# Antibody mutations against a Fat 4 cadherin domain

The surface that the binder covered lay mostly on the β-strands of a cadherin domain from human protocadherin Fat 4, and extended into neighbouring loops. It mixed hydrophobic side chains with small polar and charged ones. The binder was an antibody Fv. All structures and outcomes below came from computation, and none was measured in an experiment.

Target sequence: DQLSYEVTLSESEPVNSRFFKVQASDKDSGANGEIAYTIAEGNTGDAFGIFPDGQLYIKSELDRELQDRYVLMVVASDRAVEPLSATVNVTVILEDVNDNRPLF

Starting design: VH: EVQLVESGGGLVQPGGSLRLSCAASGFTFSNYLIHWVRQAPGKGLEWVGWILPSLGTTDYADSVKGRFTISADTSKNTAYLQMNSLRAEDTAVYYCARLNGDPGYWGQGTLVTVSS VL: DIQMTQSPSSLSASVGDRVTITCRASQDILGEVAWYQQKPGKAPKLLIYSASRLQSGVPSRFSGSGSGTDFTLTISSLQPEDFATYYCQQQLSLSKTFGQGTKVEIK

In silico complex, binder last:
Amino acid sequence: DQLSYEVTLSESEPVNSRFFKVQASDKDSGANGEIAYTIAEGNTGDAFGIFPDGQLYIKSELDRELQDRYVLMVVASDRAVEPLSATVNVTVILEDVNDNRPLF
Amino acid sequence: EVQLVESGGGLVQPGGSLRLSCAASGFTFSNYLIHWVRQAPGKGLEWVGWILPSLGTTDYADSVKGRFTISADTSKNTAYLQMNSLRAEDTAVYYCARLNGDPGYWGQGTLVTVSS
Amino acid sequence: DIQMTQSPSSLSASVGDRVTITCRASQDILGEVAWYQQKPGKAPKLLIYSASRLQSGVPSRFSGSGSGTDFTLTISSLQPEDFATYYCQQQLSLSKTFGQGTKVEIK
Repeated sequence: DQLSYEVTLSESEPVNSRFFKVQASDKDSGANGEIAYTIAEGNTGDAFGIFPDGQLYIKSELDRELQDRYVLMVVASDRAVEPLSATVNVTVILEDVNDNRPLF
Repeated sequence: EVQLVESGGGLVQPGGSLRLSCAASGFTFSNYLIHWVRQAPGKGLEWVGWILPSLGTTDYADSVKGRFTISADTSKNTAYLQMNSLRAEDTAVYYCARLNGDPGYWGQGTLVTVSS
Repeated sequence: DIQMTQSPSSLSASVGDRVTITCRASQDILGEVAWYQQKPGKAPKLLIYSASRLQSGVPSRFSGSGSGTDFTLTISSLQPEDFATYYCQQQLSLSKTFGQGTKVEIK
């Protein structure tokens, strides 16, 4: 099975907001600092970043009209001579900002 | 502007070797998977393999495992496809691509012809 | 590798027709399928991702549906520029395998 998660964010969520943490099976290989994380696909416009501990964050201002759904493929790899890697998909869905205009 | 430009295609005899290049620009090269996809004349698309340049990790389709090697030079923003033990069925246009999320992220392709 | 079986291999249609192309995955890929259009001599162009999401700039006459193993691309009213070959592609795993393609030709 491919690990897959879904997260919904407001398009108005601030830059630098942390919204989801990926965690590889790093317990077998040691501390989290021995695992390298990369958002390898789906990161259109460099909209998201990932910290060394696997924490995803908003790196650039989001615009739902440009792209309302991201399927981020995060690759986690150990730093062994023959690296082993794992992948997880994090689907980010952007919701429209409520403009608060009255409706009948 | 994101660009991917393949080069290095040509005519090679069966059993021979050839190295293709994929020059990338307009994005942070080391952070994205670079895929190789080929298309034999008159045939469909066949995924060949990928590399994640920051980590150097790769994977390959069964049809090319053991014969093809993908590498990258992050200082040159370039991925490579080393093709060894070439066979007639490897004749194809070879594309490099960033897949998932943007229709403009394919190269123009480079033709490899494997013929006696 | 996940196998993608696409049907039909070709079809003939007229402008204005509704066209349906199907794709079956060899295992459950949830909703992680993409659809591409390719015209002769050109690189493929992404139309649909995540089974049903329309890529920016793609006309709304294109739509996708399905989940699990069975997926469909629909063109609601075929236009002259839509005569091309269409491919499905699984995106669940990093081995991004394609279906064998469906050529849509003028009747």

Residues are numbered sequentially along each chain, not by an antibody scheme. Each candidate was made from the best design so far, called the reference, and compared with it. The first reference was the starting design, which could not be placed reliably on the target.

## 1. Light Tyr49

The candidate changed light tyrosine 49 to asparagine, at a framework position whose contacts were unknown. It came out behind in the prediction. Its placement was also uncertain, so no contact explained the loss.

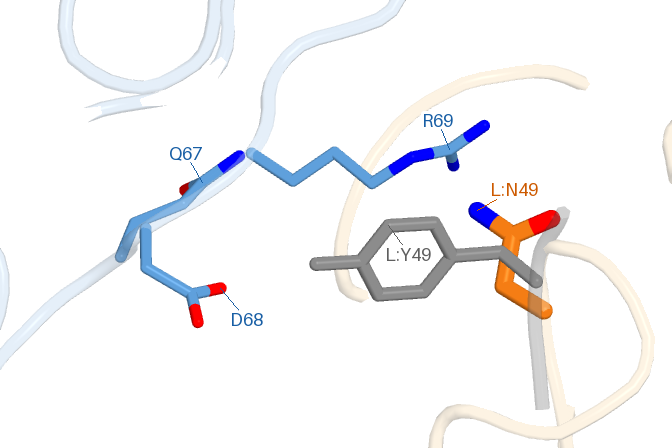
Light tyrosine 49 (gray, as for all old side chains) to asparagine (orange, as for all new ones), with target Gln67, Asp68 and Arg69 (blue). Dashes in these pictures mark polar contacts in a single prediction; a bond that most other predictions lack is treated as absent in the text.

## 2. Heavy Asn100

In CDR-H3, the mutation was heavy asparagine 100 to aspartate; the asparagine had no established partner. The modelled interaction got weaker. The added negative charge may have been unwelcome, but there was no dependable structure to support that idea.

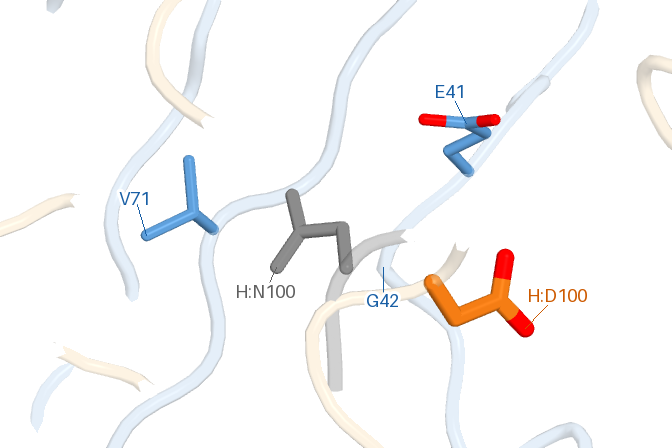
Heavy asparagine 100 to aspartate, with target Glu41, Gly42 and Val71.

## 3. Heavy Asn100 and Gly101

This candidate combined heavy asparagine 100 to aspartate with heavy glycine 101 to glutamine, both in CDR-H3 and both without known contacts. The pair fell behind the reference in the prediction. The binder's position stayed unresolved, leaving the cause open.

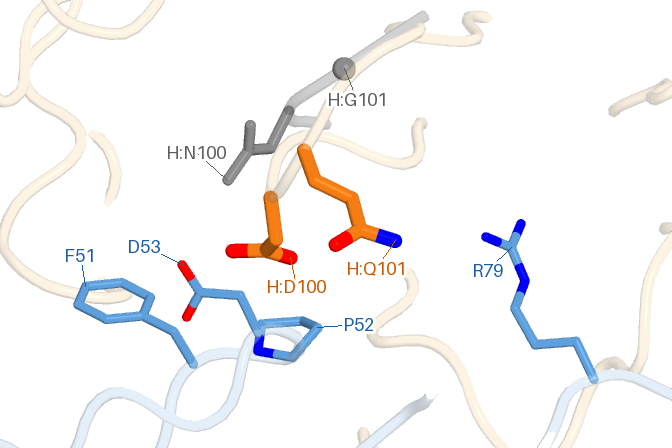
Heavy asparagine 100 to aspartate and glycine 101 to glutamine, with the old binder laid onto the new pose and target Phe51, Pro52, Asp53 and Arg79 drawn.

## 4. Heavy Thr57

Heavy threonine 57 to methionine lengthened a CDR-H2 side chain whose partners were undefined. The result was a weaker modelled interaction. No trustworthy arrangement of the complex emerged to show why.

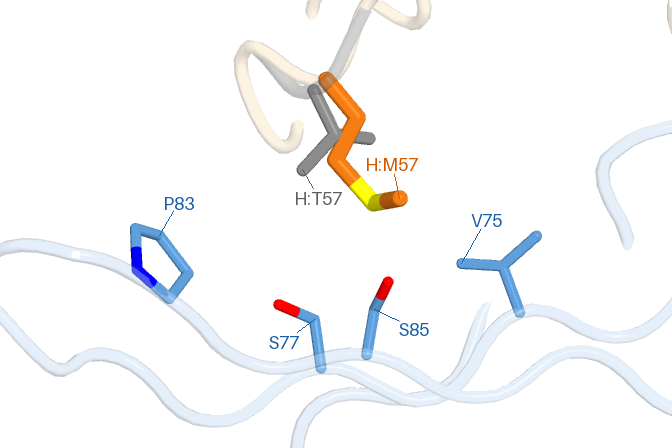
Heavy threonine 57 to methionine, with target Val75, Ser77, Pro83 and Ser85.

## 5. Heavy Leu33

Heavy leucine 33 to histidine put a polar ring into CDR-H1, where no contacts could be assigned to the leucine. The prediction put this candidate behind. Its docking was too doubtful to suggest a reason.

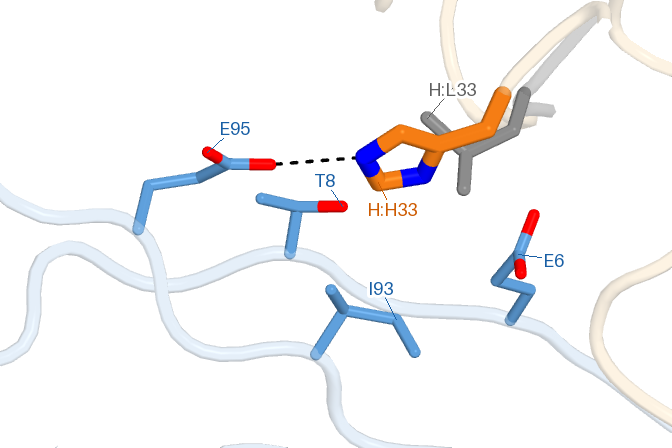
Heavy leucine 33 to histidine, with the old binder laid onto the new pose and target Glu6, Thr8, Ile93 and Glu95 drawn.

## 6. Light Leu30

In CDR-L1, light leucine 30 to glutamine replaced a hydrophobic residue of unknown contacts with an amide. The candidate came out ahead in the prediction and became the reference.

The binder could now be placed on the target, although light Gln30 only grazed target Ser4. A polar side chain may have suited this edge of the site better, but so faint a contact did not explain the gain.

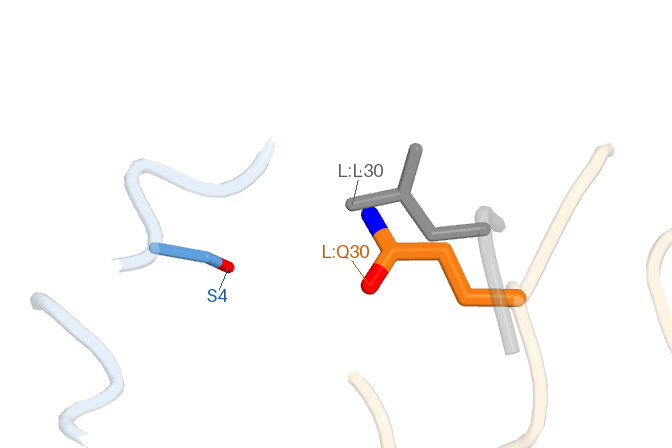
Light leucine 30 to glutamine, with target Ser4.

## 7. Light Lys96

The mutation was light lysine 96 to glycine, in CDR-L3, where the lysine formed a salt bridge with target Glu41. The modelled interaction got much weaker. The binder no longer had a reliable position, which suggested that the lysine had helped to anchor it.

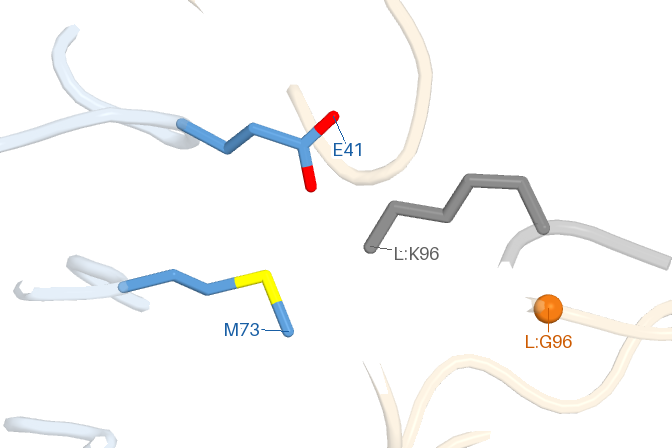
Light lysine 96 to glycine, with target Glu41 and Met73.

## 8. Light Lys96

Light lysine 96 to arginine exchanged the salt-bridge partner of target Glu41 for another positive residue. This candidate came out far behind in the prediction. Its placement became uncertain, so charge alone was apparently not enough. Arginine's broad, flat guanidinium group may not have fitted where lysine's compact amino group did.

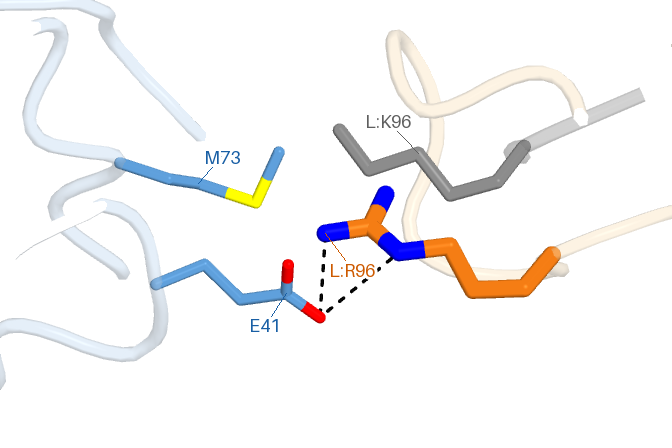
Light lysine 96 to arginine, with target Glu41 and Met73.

## 9. Heavy Ser54 and light Tyr49

Heavy serine 54 to glutamine, in CDR-H2, came with light tyrosine 49 to valine, in the framework. The serine had brushed target Thr38, and the tyrosine had lightly touched target Gln67 and Arg69. The candidate came out about level in the prediction and was not kept.

Heavy Gln54 still only brushed target Thr38, and light Val49 made no consistent contact. Light Leu94 gained packing against target Glu41. Light Arg53 lost its salt bridge to target Asp68, along with its packing and like-charge approach to target Arg69. These gains and losses may have cancelled.

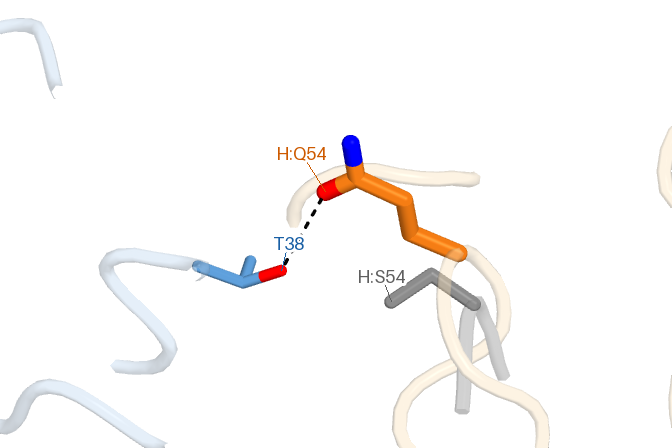
Heavy serine 54 to glutamine, with target Thr38.

## 10. Heavy Asp102

Heavy aspartate 102 to asparagine neutralised a CDR-H3 residue whose backbone hydrogen-bonded to target Thr44. The modelled interaction was essentially unchanged, and the reference stayed. The asparagine kept that bond and added one to target Gln67, perhaps gaining little over a bond to water.

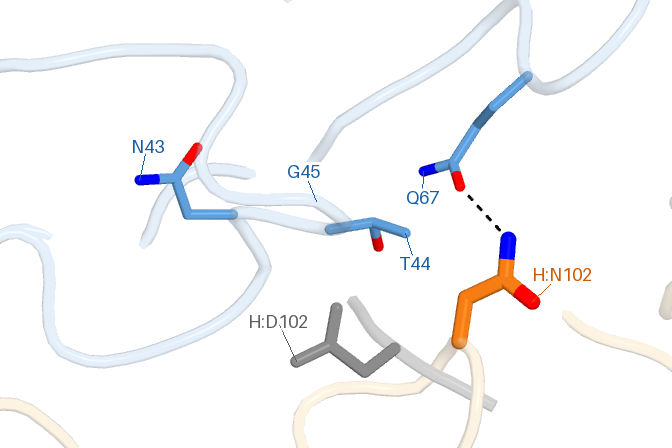
Heavy aspartate 102 to asparagine, with target Asn43, Thr44, Gly45 and Gln67.

## 11. Light Lys96

Light lysine 96 to valine put a short, branched side chain in place of the one paired with target Glu41. A far weaker modelled interaction followed, and the binder lost its defined position. Together with glycine and arginine, valine pointed to a need for both the charge and the shape of lysine.

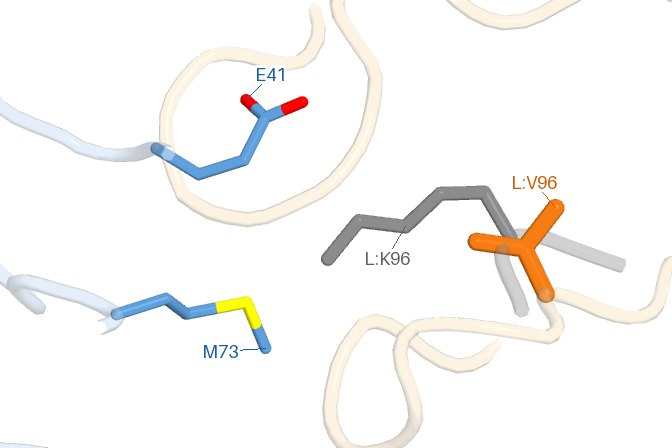
Light lysine 96 to valine, with target Glu41 and Met73.

## 12. Light Leu92 and Ser95

CDR-L3 received light leucine 92 to tryptophan and light serine 95 to alanine. The leucine had rested against target Gln2 and made a backbone hydrogen bond to target Asn89, while the serine had no lasting contact. The candidate came out far ahead in the prediction, and both mutations entered the reference.

Light Trp92 kept the leucine's contacts and also spread over target Ser4, Val71 and Asn89. Light Ala95 found no regular partner. Elsewhere, light Gln30 gained hydrogen bonds to target Arg69 and Thr91, and heavy Thr57 settled against target Ser85. Heavy Leu33 lost a backbone-to-backbone hydrogen bond with target Ala40, and light Arg53 no longer lay against the like-charged target Arg69.

The broad indole ring plausibly covered the strands better than leucine, but neither mutation was tested alone, so the gain belonged to the pair.

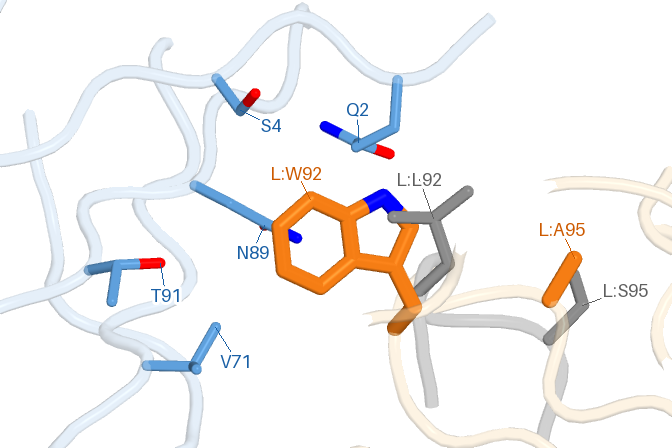
Light leucine 92 to tryptophan and serine 95 to alanine, with target Gln2, Ser4, Val71, Asn89 and Thr91.

## 13. Heavy Ser54

Heavy serine 54 to lysine added a charge where CDR-H2 just reached target Thr38. The prediction showed no real difference, so the serine stayed. The lysine made the same marginal contact, probably too peripheral to matter.

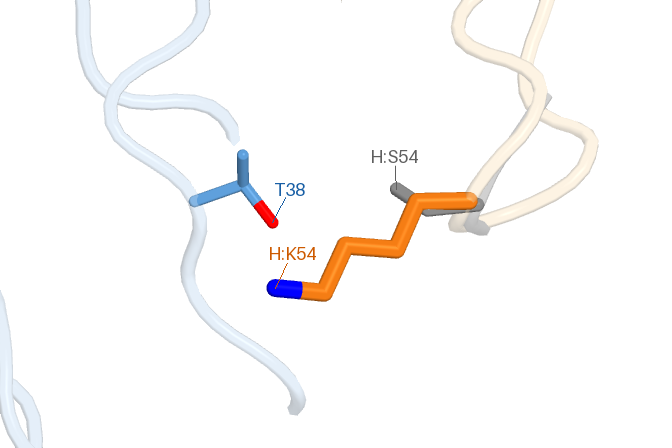
Heavy serine 54 to lysine, with target Thr38.

## 14. Light Arg53

In CDR-L2, light arginine 53 to tryptophan replaced a residue that leaned on target Gln67 and formed a salt bridge with target Asp68. The modelled interaction held about steady, and the reference was retained. The tryptophan merely skimmed target Asp68, which suggested that this salt bridge had contributed little overall.

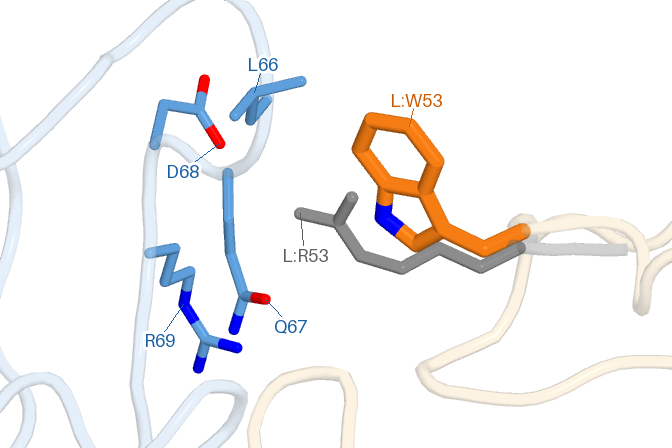
Light arginine 53 to tryptophan, with target Leu66, Gln67, Asp68 and Arg69.

## 15. Heavy Leu33

Heavy leucine 33 to valine shortened a CDR-H1 side chain that lay against target Ala40 and Glu41. The modelled interaction got stronger, making this candidate the reference.

The valine kept both contacts, while heavy Leu55 gained packing against target Thr38 and Val75. The smaller residue may have let CDR-H2 settle closer. That would also fit the loss with the larger, polar histidine, although it was tested in a different background.

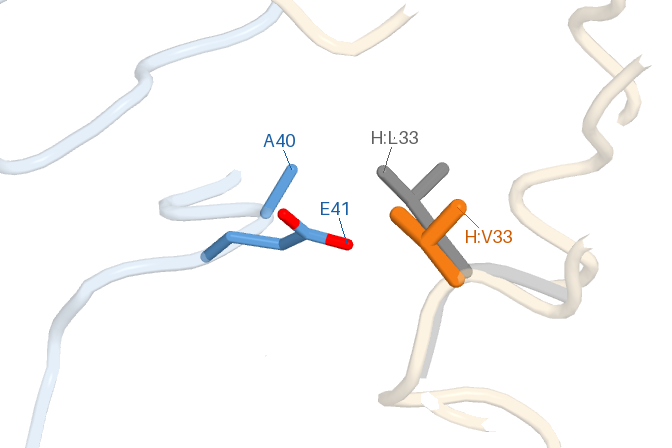
Heavy leucine 33 to valine, with target Ala40 and Glu41.

## 16. Heavy Asn31

Heavy asparagine 31 to aspartate added a negative charge to CDR-H1, at a residue in glancing contact with target Ala40. The candidate roughly tied with the reference in the prediction and was set aside. The contact remained faint, so the charge probably had little to act on.

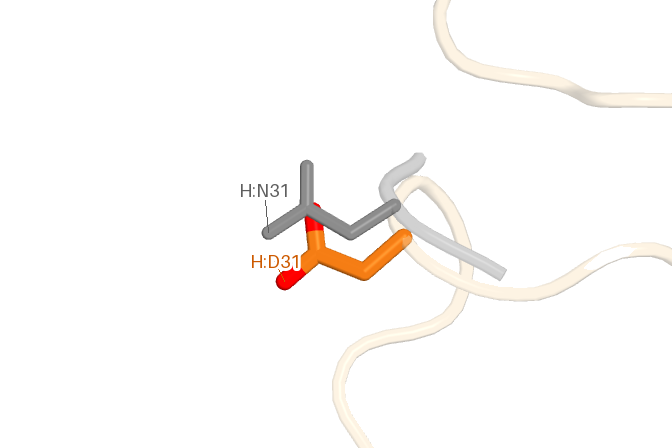
Heavy asparagine 31 to aspartate, with no target residue close enough to be drawn.

## 17. Heavy Ser54

Heavy serine 54 to lysine was made in the reference carrying heavy Val33, where the serine grazed target Thr38. The modelled interaction hardly changed, and the mutation was not adopted. The lysine touched that threonine just as lightly, consistent with a position on the rim.

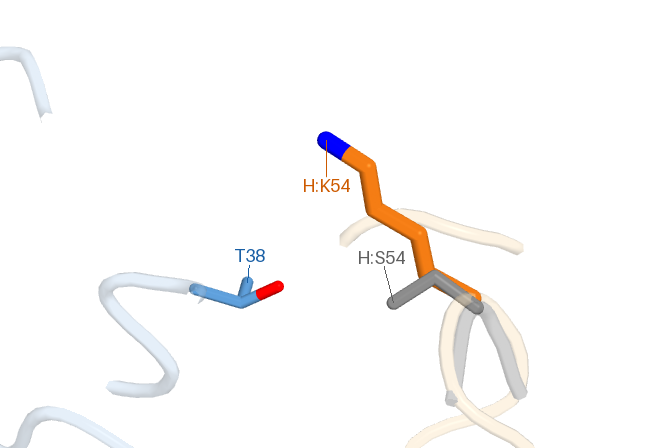
Heavy serine 54 to lysine, with target Thr38.

## The resulting design

Candidate 15 was the best overall. It carried light leucine 30 to glutamine, light leucine 92 to tryptophan, light serine 95 to alanine and heavy leucine 33 to valine. It came out far ahead of the starting design in the prediction, with moderate confidence in its modelled interface.

Final design: VH: EVQLVESGGGLVQPGGSLRLSCAASGFTFSNYVIHWVRQAPGKGLEWVGWILPSLGTTDYADSVKGRFTISADTSKNTAYLQMNSLRAEDTAVYYCARLNGDPGYWGQGTLVTVSS VL: DIQMTQSPSSLSASVGDRVTITCRASQDIQGEVAWYQQKPGKAPKLLIYSASRLQSGVPSRFSGSGSGTDFTLTISSLQPEDFATYYCQQQWSLAKTFGQGTKVEIK

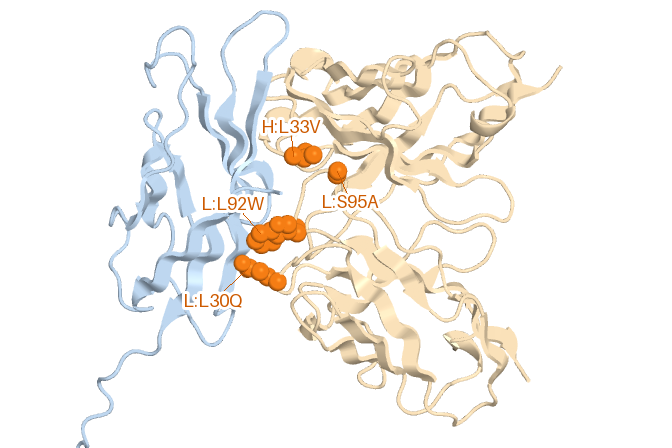
The whole final complex, with the target pale blue, the binder pale orange and the side chains that differ from the start as orange spheres.

## What the predictions favored

Around target Glu41, the predictions favored lysine at light 96 for a salt bridge. Heavy His35 hydrogen-bonded to the same glutamate, and heavy Val33, heavy Asn100 and light Leu94 packed around it. Heavy Asn100 also bonded to the backbone of target Gly42. A small hydrophobic residue did best at heavy 33.

Along the strands, the favored design laid a large aromatic residue, light Trp92 (introduced with light Ala95), over target Ser4, Val71 and Asn89. Heavy Leu52 and Leu55 supplied hydrophobic cover for target Thr38 and Val75, and heavy Thr57 met target Pro83 and Ser85. At light 30, a polar amide was preferred to leucine and ended up hydrogen-bonded to target Arg69 and Thr91.

The predictions argued most strongly against replacing light Lys96, even with arginine. Histidine at heavy 33, methionine at heavy 57, aspartate at heavy 100 and asparagine at light 49 were also disfavored, though tested only in the poorly placed starting design. The substitutions tried at heavy 31, 54 and 102 and at light 53 offered no predicted advantage.